The target is a bacterial acylphosphatase.

Target sequence: MAEVAFEVLVTGRVQGVWFRQSTCDQARVEGVLGWVRNLPDGNVAAWLQGEDAAVERLHDWLHSGPPQARVDEVRAQARRPDPDLESFEIRD

Starting nanobody sequence: QLQLVESGGGLVQAGGSMRLSCAASGTNLFYSAGWHRQAPGKQRELVAKIKGDTTRYDDSVKGRFTISRDNTKNTVYLQMNSLKVEDTAVYYCAAILNIPELVTYWGQGTQVTVSS

Here is the predicted structure of the unmutated complex.
């Protein structure tokens, strides 16, 4: 069972459009662990961790986001999995 | 900066076939590559993706479309068979290069029109 982790930055009109909640809902559907939060600069940051195919599907979804969002770019950096993660959470 | 050059779109009758190509500038191998499409008034949706030896398809195209790649030409292909009118859309090549930071690059899009 391959576990992967990515730290992700999402840019665009991505705050105030239900992005964090929608990401959390999608992550739970896919079984992905991690978190999502708004950044002070208007971007959204996320941590995606789990089975490779599940993380890939959530990563793909982030390129669209919820209907009200305009996603300009998704940047991802591979990271070592965090063994302490047990869920997907919205962080502030 | 990566540039993706798409080719192969156009007009085709229902039941017909068409092959799209997408070539990346430079020599970096793909981390992943794929095709998305956007019909008028709809969100852009993933059609097919290849990553390593693994392929993934939207349910609406399984059995009809095949994604493949030629690493010697740094090119990815979408063979589209048994085309239907509902396949009409602008098709976008999307690729991530095998480099440390993963960023999706998009082609300019190519129109595929399937007439009945």
């Amino acid at each position: 069972m391959a576990e992967v982790a990515f730290e992700v930055l999402v840019t665009g009109r991505v705050q105030g459009v239900w992005f964090r909640q929608s990401t959390c809902d999608q992550a739970r559907v896919e079984g992905v662990l991690g978190w999502v939060r708004n950044l002070p600069d208007g971007n959204v940051a996320a941590w995606l961790q789990g089975e490779d195919a599940a993380v890939e599907r959530l990563h793909d979804w982030l390129h669209s986001g919820p209907p009200q969002a305009r996603v300009d770019e998704v940047r991802a950096q591979a990271r070592r999995p965090d063994p302490d993660l047990e869920s997907f959470e919205i962080r502030d | 900066q990566l540039q993706l050059v798409e080719s192969g779109g156009g007009l085709v009758q229902a039941g017909g076939s068409m092959r799209l190509s997408c070539a990346a500038s430079g020599t970096n191998l793909f981390y992943s590559a794929g095709w998305h499409r956007q019909a008028p008034g709809k969100q852009r949706e993933l059609v097919a993706k290849i990553k390593g030896d693994t392929t993934r398809y939207d349910d609406s195209v399984k059995g009809r479309f095949t994604i493949s790649r030629d690493n010697t030409k740094n090119t990815v292909y979408l063979q589209m068979n048994s085309l239907k009118v509902e396949d009409t859309a602008v098709y976008y090549c999307a690729a991530i290069l095998n480099i440390p930071e993963l960023v999706t690059y998009w082609g300019q899009g190519t129109q595929v029109t399937v007439s009945s």

All structures and binding effects here are computed predictions that would need confirming by experiment.

## Design 1: N28Y+K51R

In the starting nanobody, the initial template, Asn28 of CDR1 makes no stable target contact, while Lys51 of CDR2 forms a salt bridge with target Asp52. Checked in silico, the pair looks like a major downgrade. No reliable bound pose emerges, and the template stands. Arginine keeps the positive charge, so the original contacts do not explain the loss.

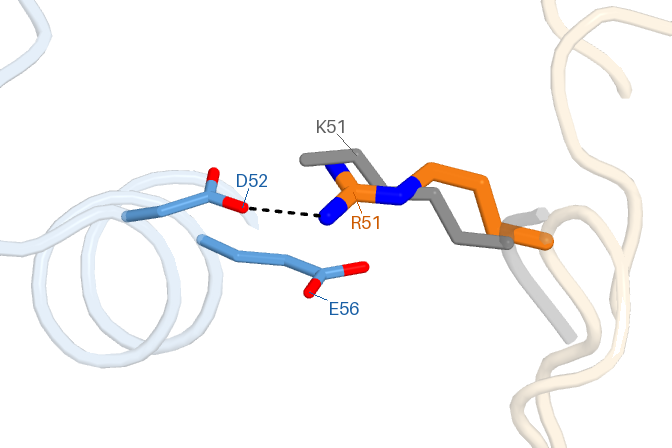
K51R beside target Asp52 and Glu56, with the old side chain gray, the new one orange and target residues blue. The close-ups each come from a single predicted structure, whose polar contacts are dashed; the text goes by what most predictions agree on, which may be fewer bonds.

## Design 2: L29D+D53A

Neither Leu29 in CDR1 nor Asp53 in CDR2 consistently touches the target. This variant gives a large predicted affinity gain and becomes the template. The new residues make no lasting contact either, but framework Gln43 gains a hydrogen bond to the backbone of target Ser64, and binder Leu102 stops packing against target Ala76. Removing a negative charge from CDR2 may ease its approach to acidic target residues, though neither substitution is tested alone.

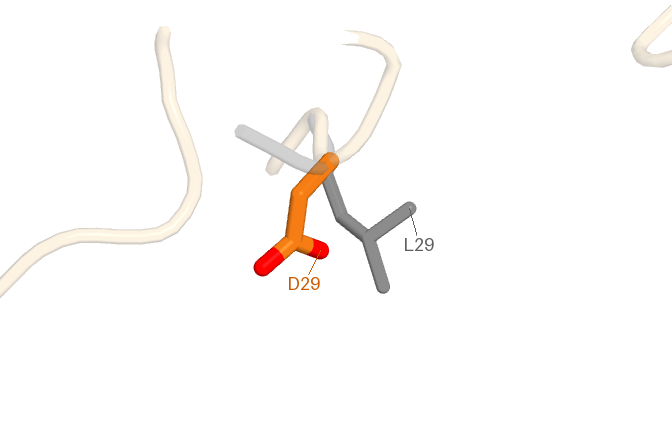
L29D, with no target residue near enough to draw.

## Design 3: R56Y+T104Q

Arg56 in CDR2 forms salt bridges with target Glu56 and Asp60, and Thr104 in CDR3 rests against target His63 and hydrogen-bonds to it. Scoring suggests much poorer binding. The model cannot place the nanobody with confidence, perhaps because tyrosine lacks the charge or because glutamine is too long to fit beside the histidine.

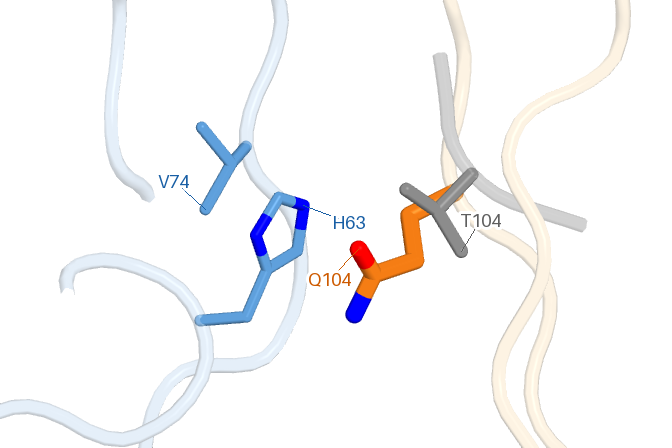
T104Q with target His63 and Val74.

## Design 4: K51G+R56S

In this template, Lys51 pairs with target Glu56, and Arg56 with target Glu56 and Asp60. In silico, this looks like a severe downgrade. No dependable pose is found, plausibly because CDR2 loses positive charges that complement the acidic helix.

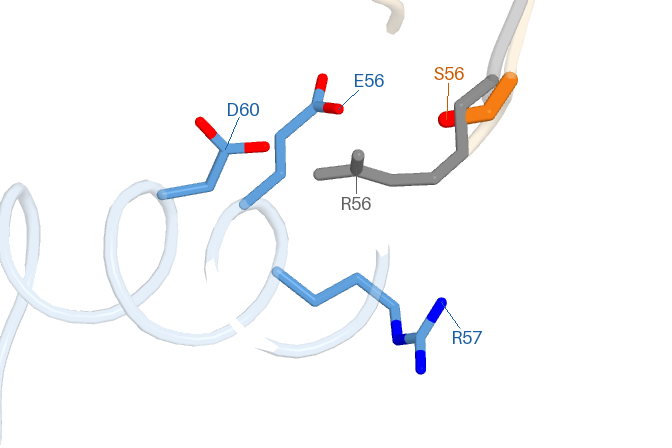
R56S overlaid on the template's pose, with target Glu56, Arg57 and Asp60.

## Design 5: N28Y

Asn28 in CDR1 has no regular partner on the target. The variant shows a predicted affinity gain, and N28Y joins the template.

Tyr28 has no regular partner either. Binder Pro100 gains a backbone hydrogen bond with target Ala78, and binder Gln43 trades a bond to the target backbone at Gly65 for one at Ala69. Binder Glu101 and Thr104 lose their packing against target Arg75 and His63, respectively. The benefit seems indirect, perhaps arising from loop shape.

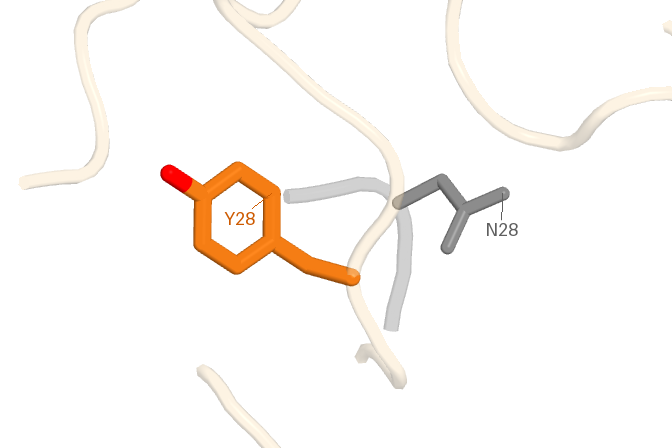
N28Y, with no target residue within drawing range.

## Design 6: N98D+P100V

In CDR3, Asn98 makes no stable contact, while Pro100 bonds backbone to backbone with target Ala78. Scoring points to far weaker binding. Val100 keeps that bond, binder Gln43 regains target Gly65, and binder Leu102 packs against target His59 and Ala76, although binder Val103 loses target Glu73. The cost may lie in losing proline's rigidity or in the added negative charge.

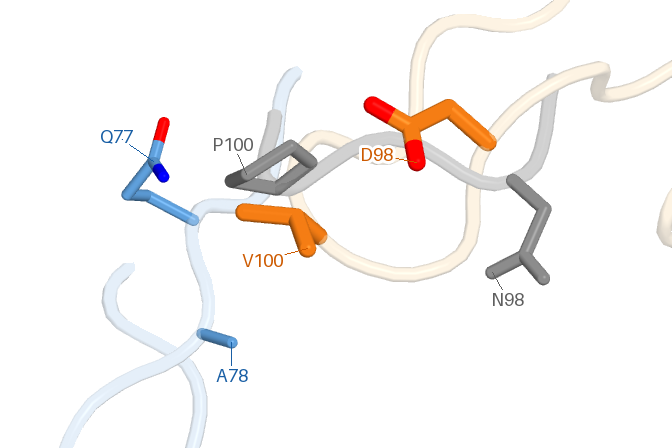
N98D+P100V with target Gln77 and Ala78.

## Design 7: P100L+L102Y

Binder Pro100 and Leu102 make backbone hydrogen bonds with Ala78 and Ala76 of a target strand, and the leucine also lies against target Phe6. The computational check indicates a steep downgrade. The complex has no well-defined pose, which could reflect a more flexible CDR3, a poorly fitting tyrosine, or both.

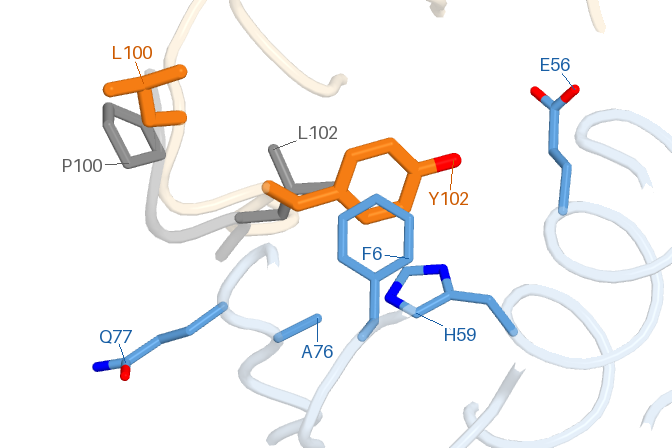
P100L+L102Y with target Phe6, Glu56, His59, Ala76 and Gln77.

## Design 8: A53D+P100E

Binder Ala53 has no persistent contact, and Pro100 holds the backbone of target Ala78. This variant brings a large predicted affinity loss. The restored Asp53 has no steady partner, and Glu100 retains the backbone bond. Binder Leu102 gains packing with target His59 and Ala76, as does binder Trp106 with target His63, while binder Val103 loses target Glu73. Added acidity or the missing proline may outweigh the new packing.

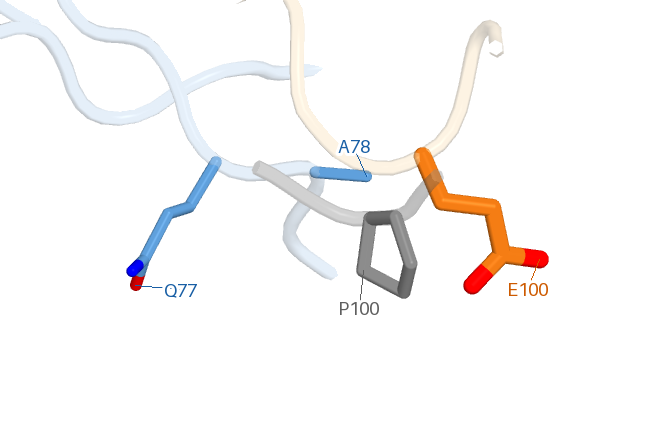
P100E with target Gln77 and Ala78.

## Design 9: K51L+P100A

The template's Lys51 bridges target Asp52 and Glu56, and its Pro100 bonds with target Ala78. Scoring predicts much worse binding. No convincing pose remains. Leucine cannot form salt bridges and alanine restrains the backbone less than proline, so either could be responsible.

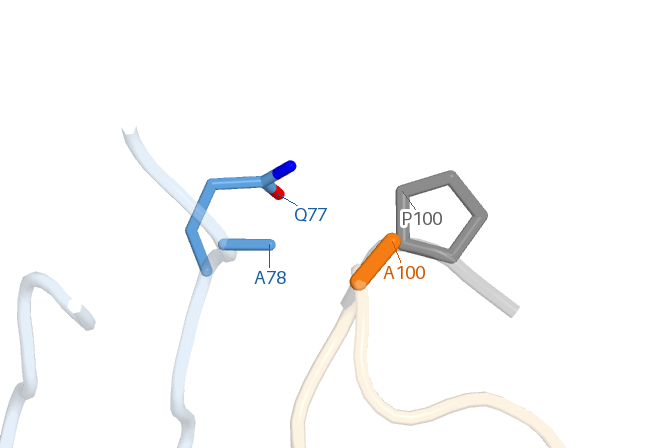
P100A overlaid on the template's pose, with target Gln77 and Ala78.

## Design 10: R56K

Binder Arg56 forms a salt bridge with target Asp60. Checked in silico, the substitution looks like a major downgrade. The nanobody has no reliable placement despite keeping its charge. This position probably needs arginine's reach or its flat guanidinium group, which hydrogen-bonds well with a carboxylate.

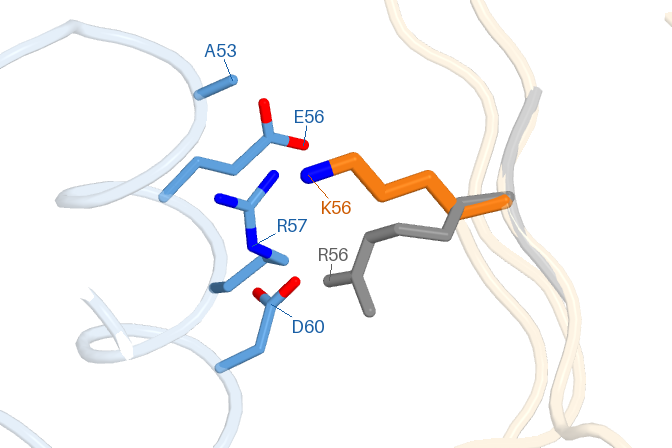
R56K overlaid on the template's pose, with target Ala53, Glu56, Arg57 and Asp60.

## Design 11: R56I+P100Q

Binder Arg56 engages the target helix at Asp60, and Pro100 the target strand at Ala78. The variant's predicted affinity falls sharply. Its pose is uncertain, consistent with losing the salt bridge, though replacing proline may also contribute.

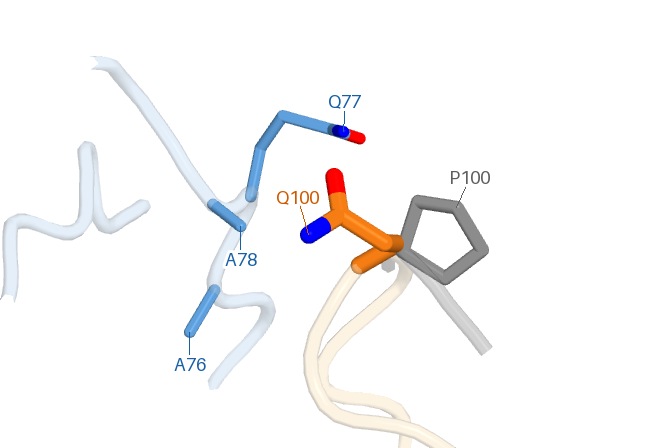
P100Q overlaid on the template's pose, with target Ala76, Gln77 and Ala78.

## Design 12: D29L+E101D

Asp29 in CDR1 makes no lasting contact, while Glu101 in CDR3 forms a salt bridge with target Arg75. Scoring suggests far poorer binding, and no trustworthy pose appears. The shorter aspartate may struggle to reach the arginine, but restoring binder Leu29 could also undo some of the gain from Design 2.

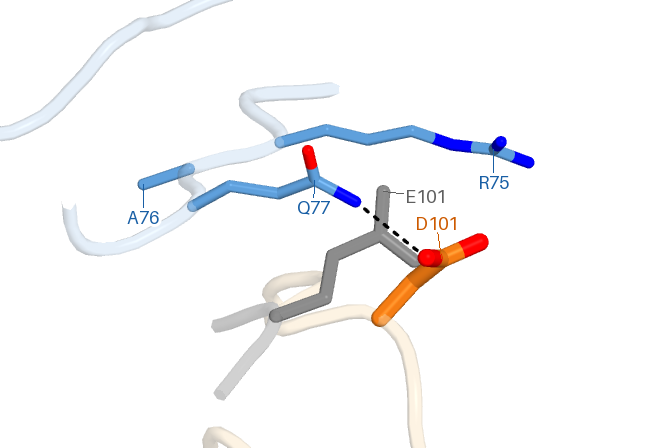
E101D with target Arg75, Ala76 and Gln77.

## Design 13: K51S

Binder Lys51 pairs with target Asp52 and Glu56. In silico, serine looks like a severe downgrade. The model no longer settles on a pose. Since this substitution stands alone, it suggests that these carboxylates need a long, positively charged partner.

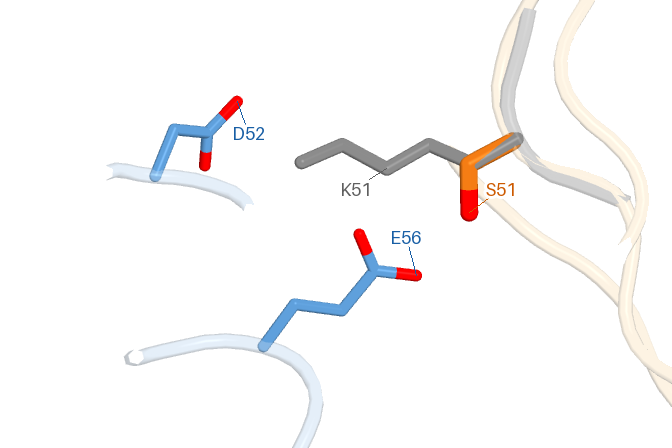
K51S overlaid on the template's pose, with target Asp52 and Glu56.

## Design 14: R56S+L102D

Binder Arg56 pairs with target Asp60, while Leu102 touches target Phe6 and bonds with the backbone of target Ala76. This variant shows a heavy predicted affinity loss, with no dependable pose. Likely costs are the missing salt bridge and a carboxylate placed against a hydrophobic ring.

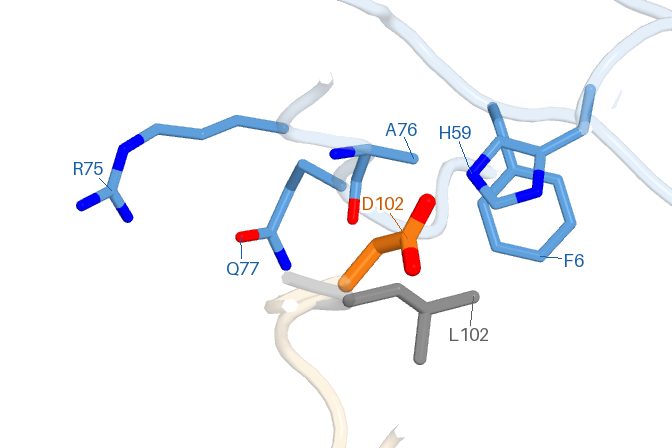
L102D overlaid on the template's pose, with target Phe6, His59, Arg75, Ala76 and Gln77.

## Design 15: R56Y+L102W

Again the substitutions replace binder Arg56, partner of target Asp60, and Leu102, partner of target Phe6 and Ala76. Scoring indicates much weaker binding.

Trp102 keeps leucine's contacts and adds target Glu56 and His59. Binder Tyr31 now touches and hydrogen-bonds with target Glu56, and binder Glu101 packs against target Arg75. However, Tyr56 has no stable contact, binder Lys49 loses its packing with target Glu56 and Asp60, and binder Gln43 loses target Ala69. The extra contacts apparently cannot make up for the arginine, although tryptophan's own effect is unresolved.

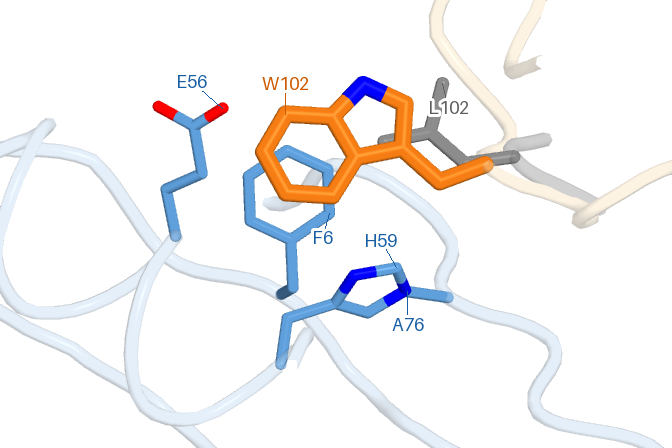
L102W with target Phe6, Glu56, His59 and Ala76.

## Design 16: K51R+I99T

Binder Lys51 bridges target Asp52 and Glu56, and Ile99 in CDR3 has no consistent contact. Checked in silico, the pair looks like an upgrade, and both substitutions enter the template.

Arg51 keeps the salt bridges, and Thr99 has no regular partner. Binder Pro100 adds a hydrogen bond from its backbone to target Gln77, and binder Glu101 packs against target Arg75, while binder Gln43 loses target Ala69. Arginine may span the carboxylates better, or threonine may help CDR3 settle. N28Y+K51R fares badly in Design 1 yet is present here, so its effect seems to depend on the surrounding sequence.

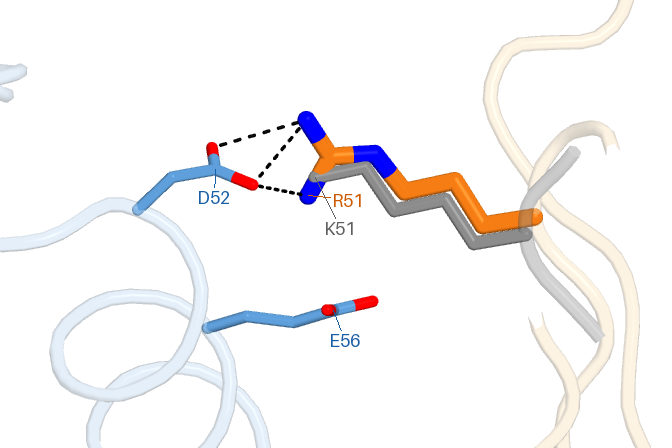
K51R with target Asp52 and Glu56.

## Design 17: Y31F+K49H

Tyr31 in CDR1 only grazes target Phe6, whereas Lys49 in CDR2 lies against target Glu56 and Asp60 and forms salt bridges with them. The variant gives a large predicted affinity loss and cannot be placed reliably. Histidine, shorter and mostly neutral, is the likelier cause, but the lost tyrosine hydroxyl cannot be excluded.

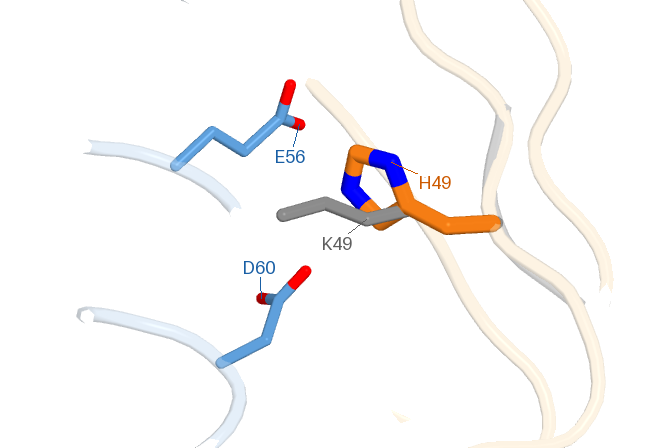
K49H overlaid on the template's pose, with target Glu56 and Asp60.

## What the predictions favor

Design 16 ranks highest, carrying N28Y+L29D+K51R+D53A+I99T, and is predicted to bind far better than the starting nanobody.

Its sequence: QLQLVESGGGLVQAGGSMRLSCAASGTYDFYSAGWHRQAPGKQRELVAKIRGATTRYDDSVKGRFTISRDNTKNTVYLQMNSLKVEDTAVYYCAAILNTPELVTYWGQGTQVTVSS

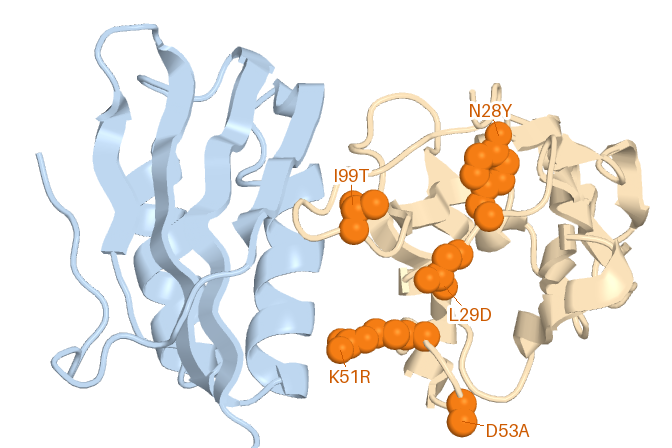
The final complex, with the target pale blue, the binder pale orange and side chains that differ from the start as orange spheres.

Against the target's acidic helix (Asp52, Glu56 and Asp60), the predictions favor long, positive side chains in CDR2: lysine at 49, arginine or lysine at 51, and specifically arginine at 56. Single substitutions support the needs at 51 and 56, while the case for 49 rests on a paired change.

Along the target strand from Glu73 to Ala78, they favor a CDR3 that pairs backbone to backbone through Pro100 and Leu102. The leucine also offers a hydrophobic surface to target Phe6, binder Glu101 supplies a negative charge for target Arg75, and binder Val103 packs against target Glu73 and Arg75. Small, polar Thr104 bonds with target His63. Framework Gln43 and Arg44 hold the target loop from Ser64 to Pro67, and framework Leu46 touches target Asp60.

Outside direct contact, the favored binder has Tyr28, Asp29, Ala53 and Thr99, of which only Tyr28 is tested alone. The predictions argue against stripping positive charge from CDR2. On the evidence of paired substitutions, they also disfavor adding acidity there, replacing Pro100, shortening Glu101, or putting a charged or bulky aromatic residue at binder position 102.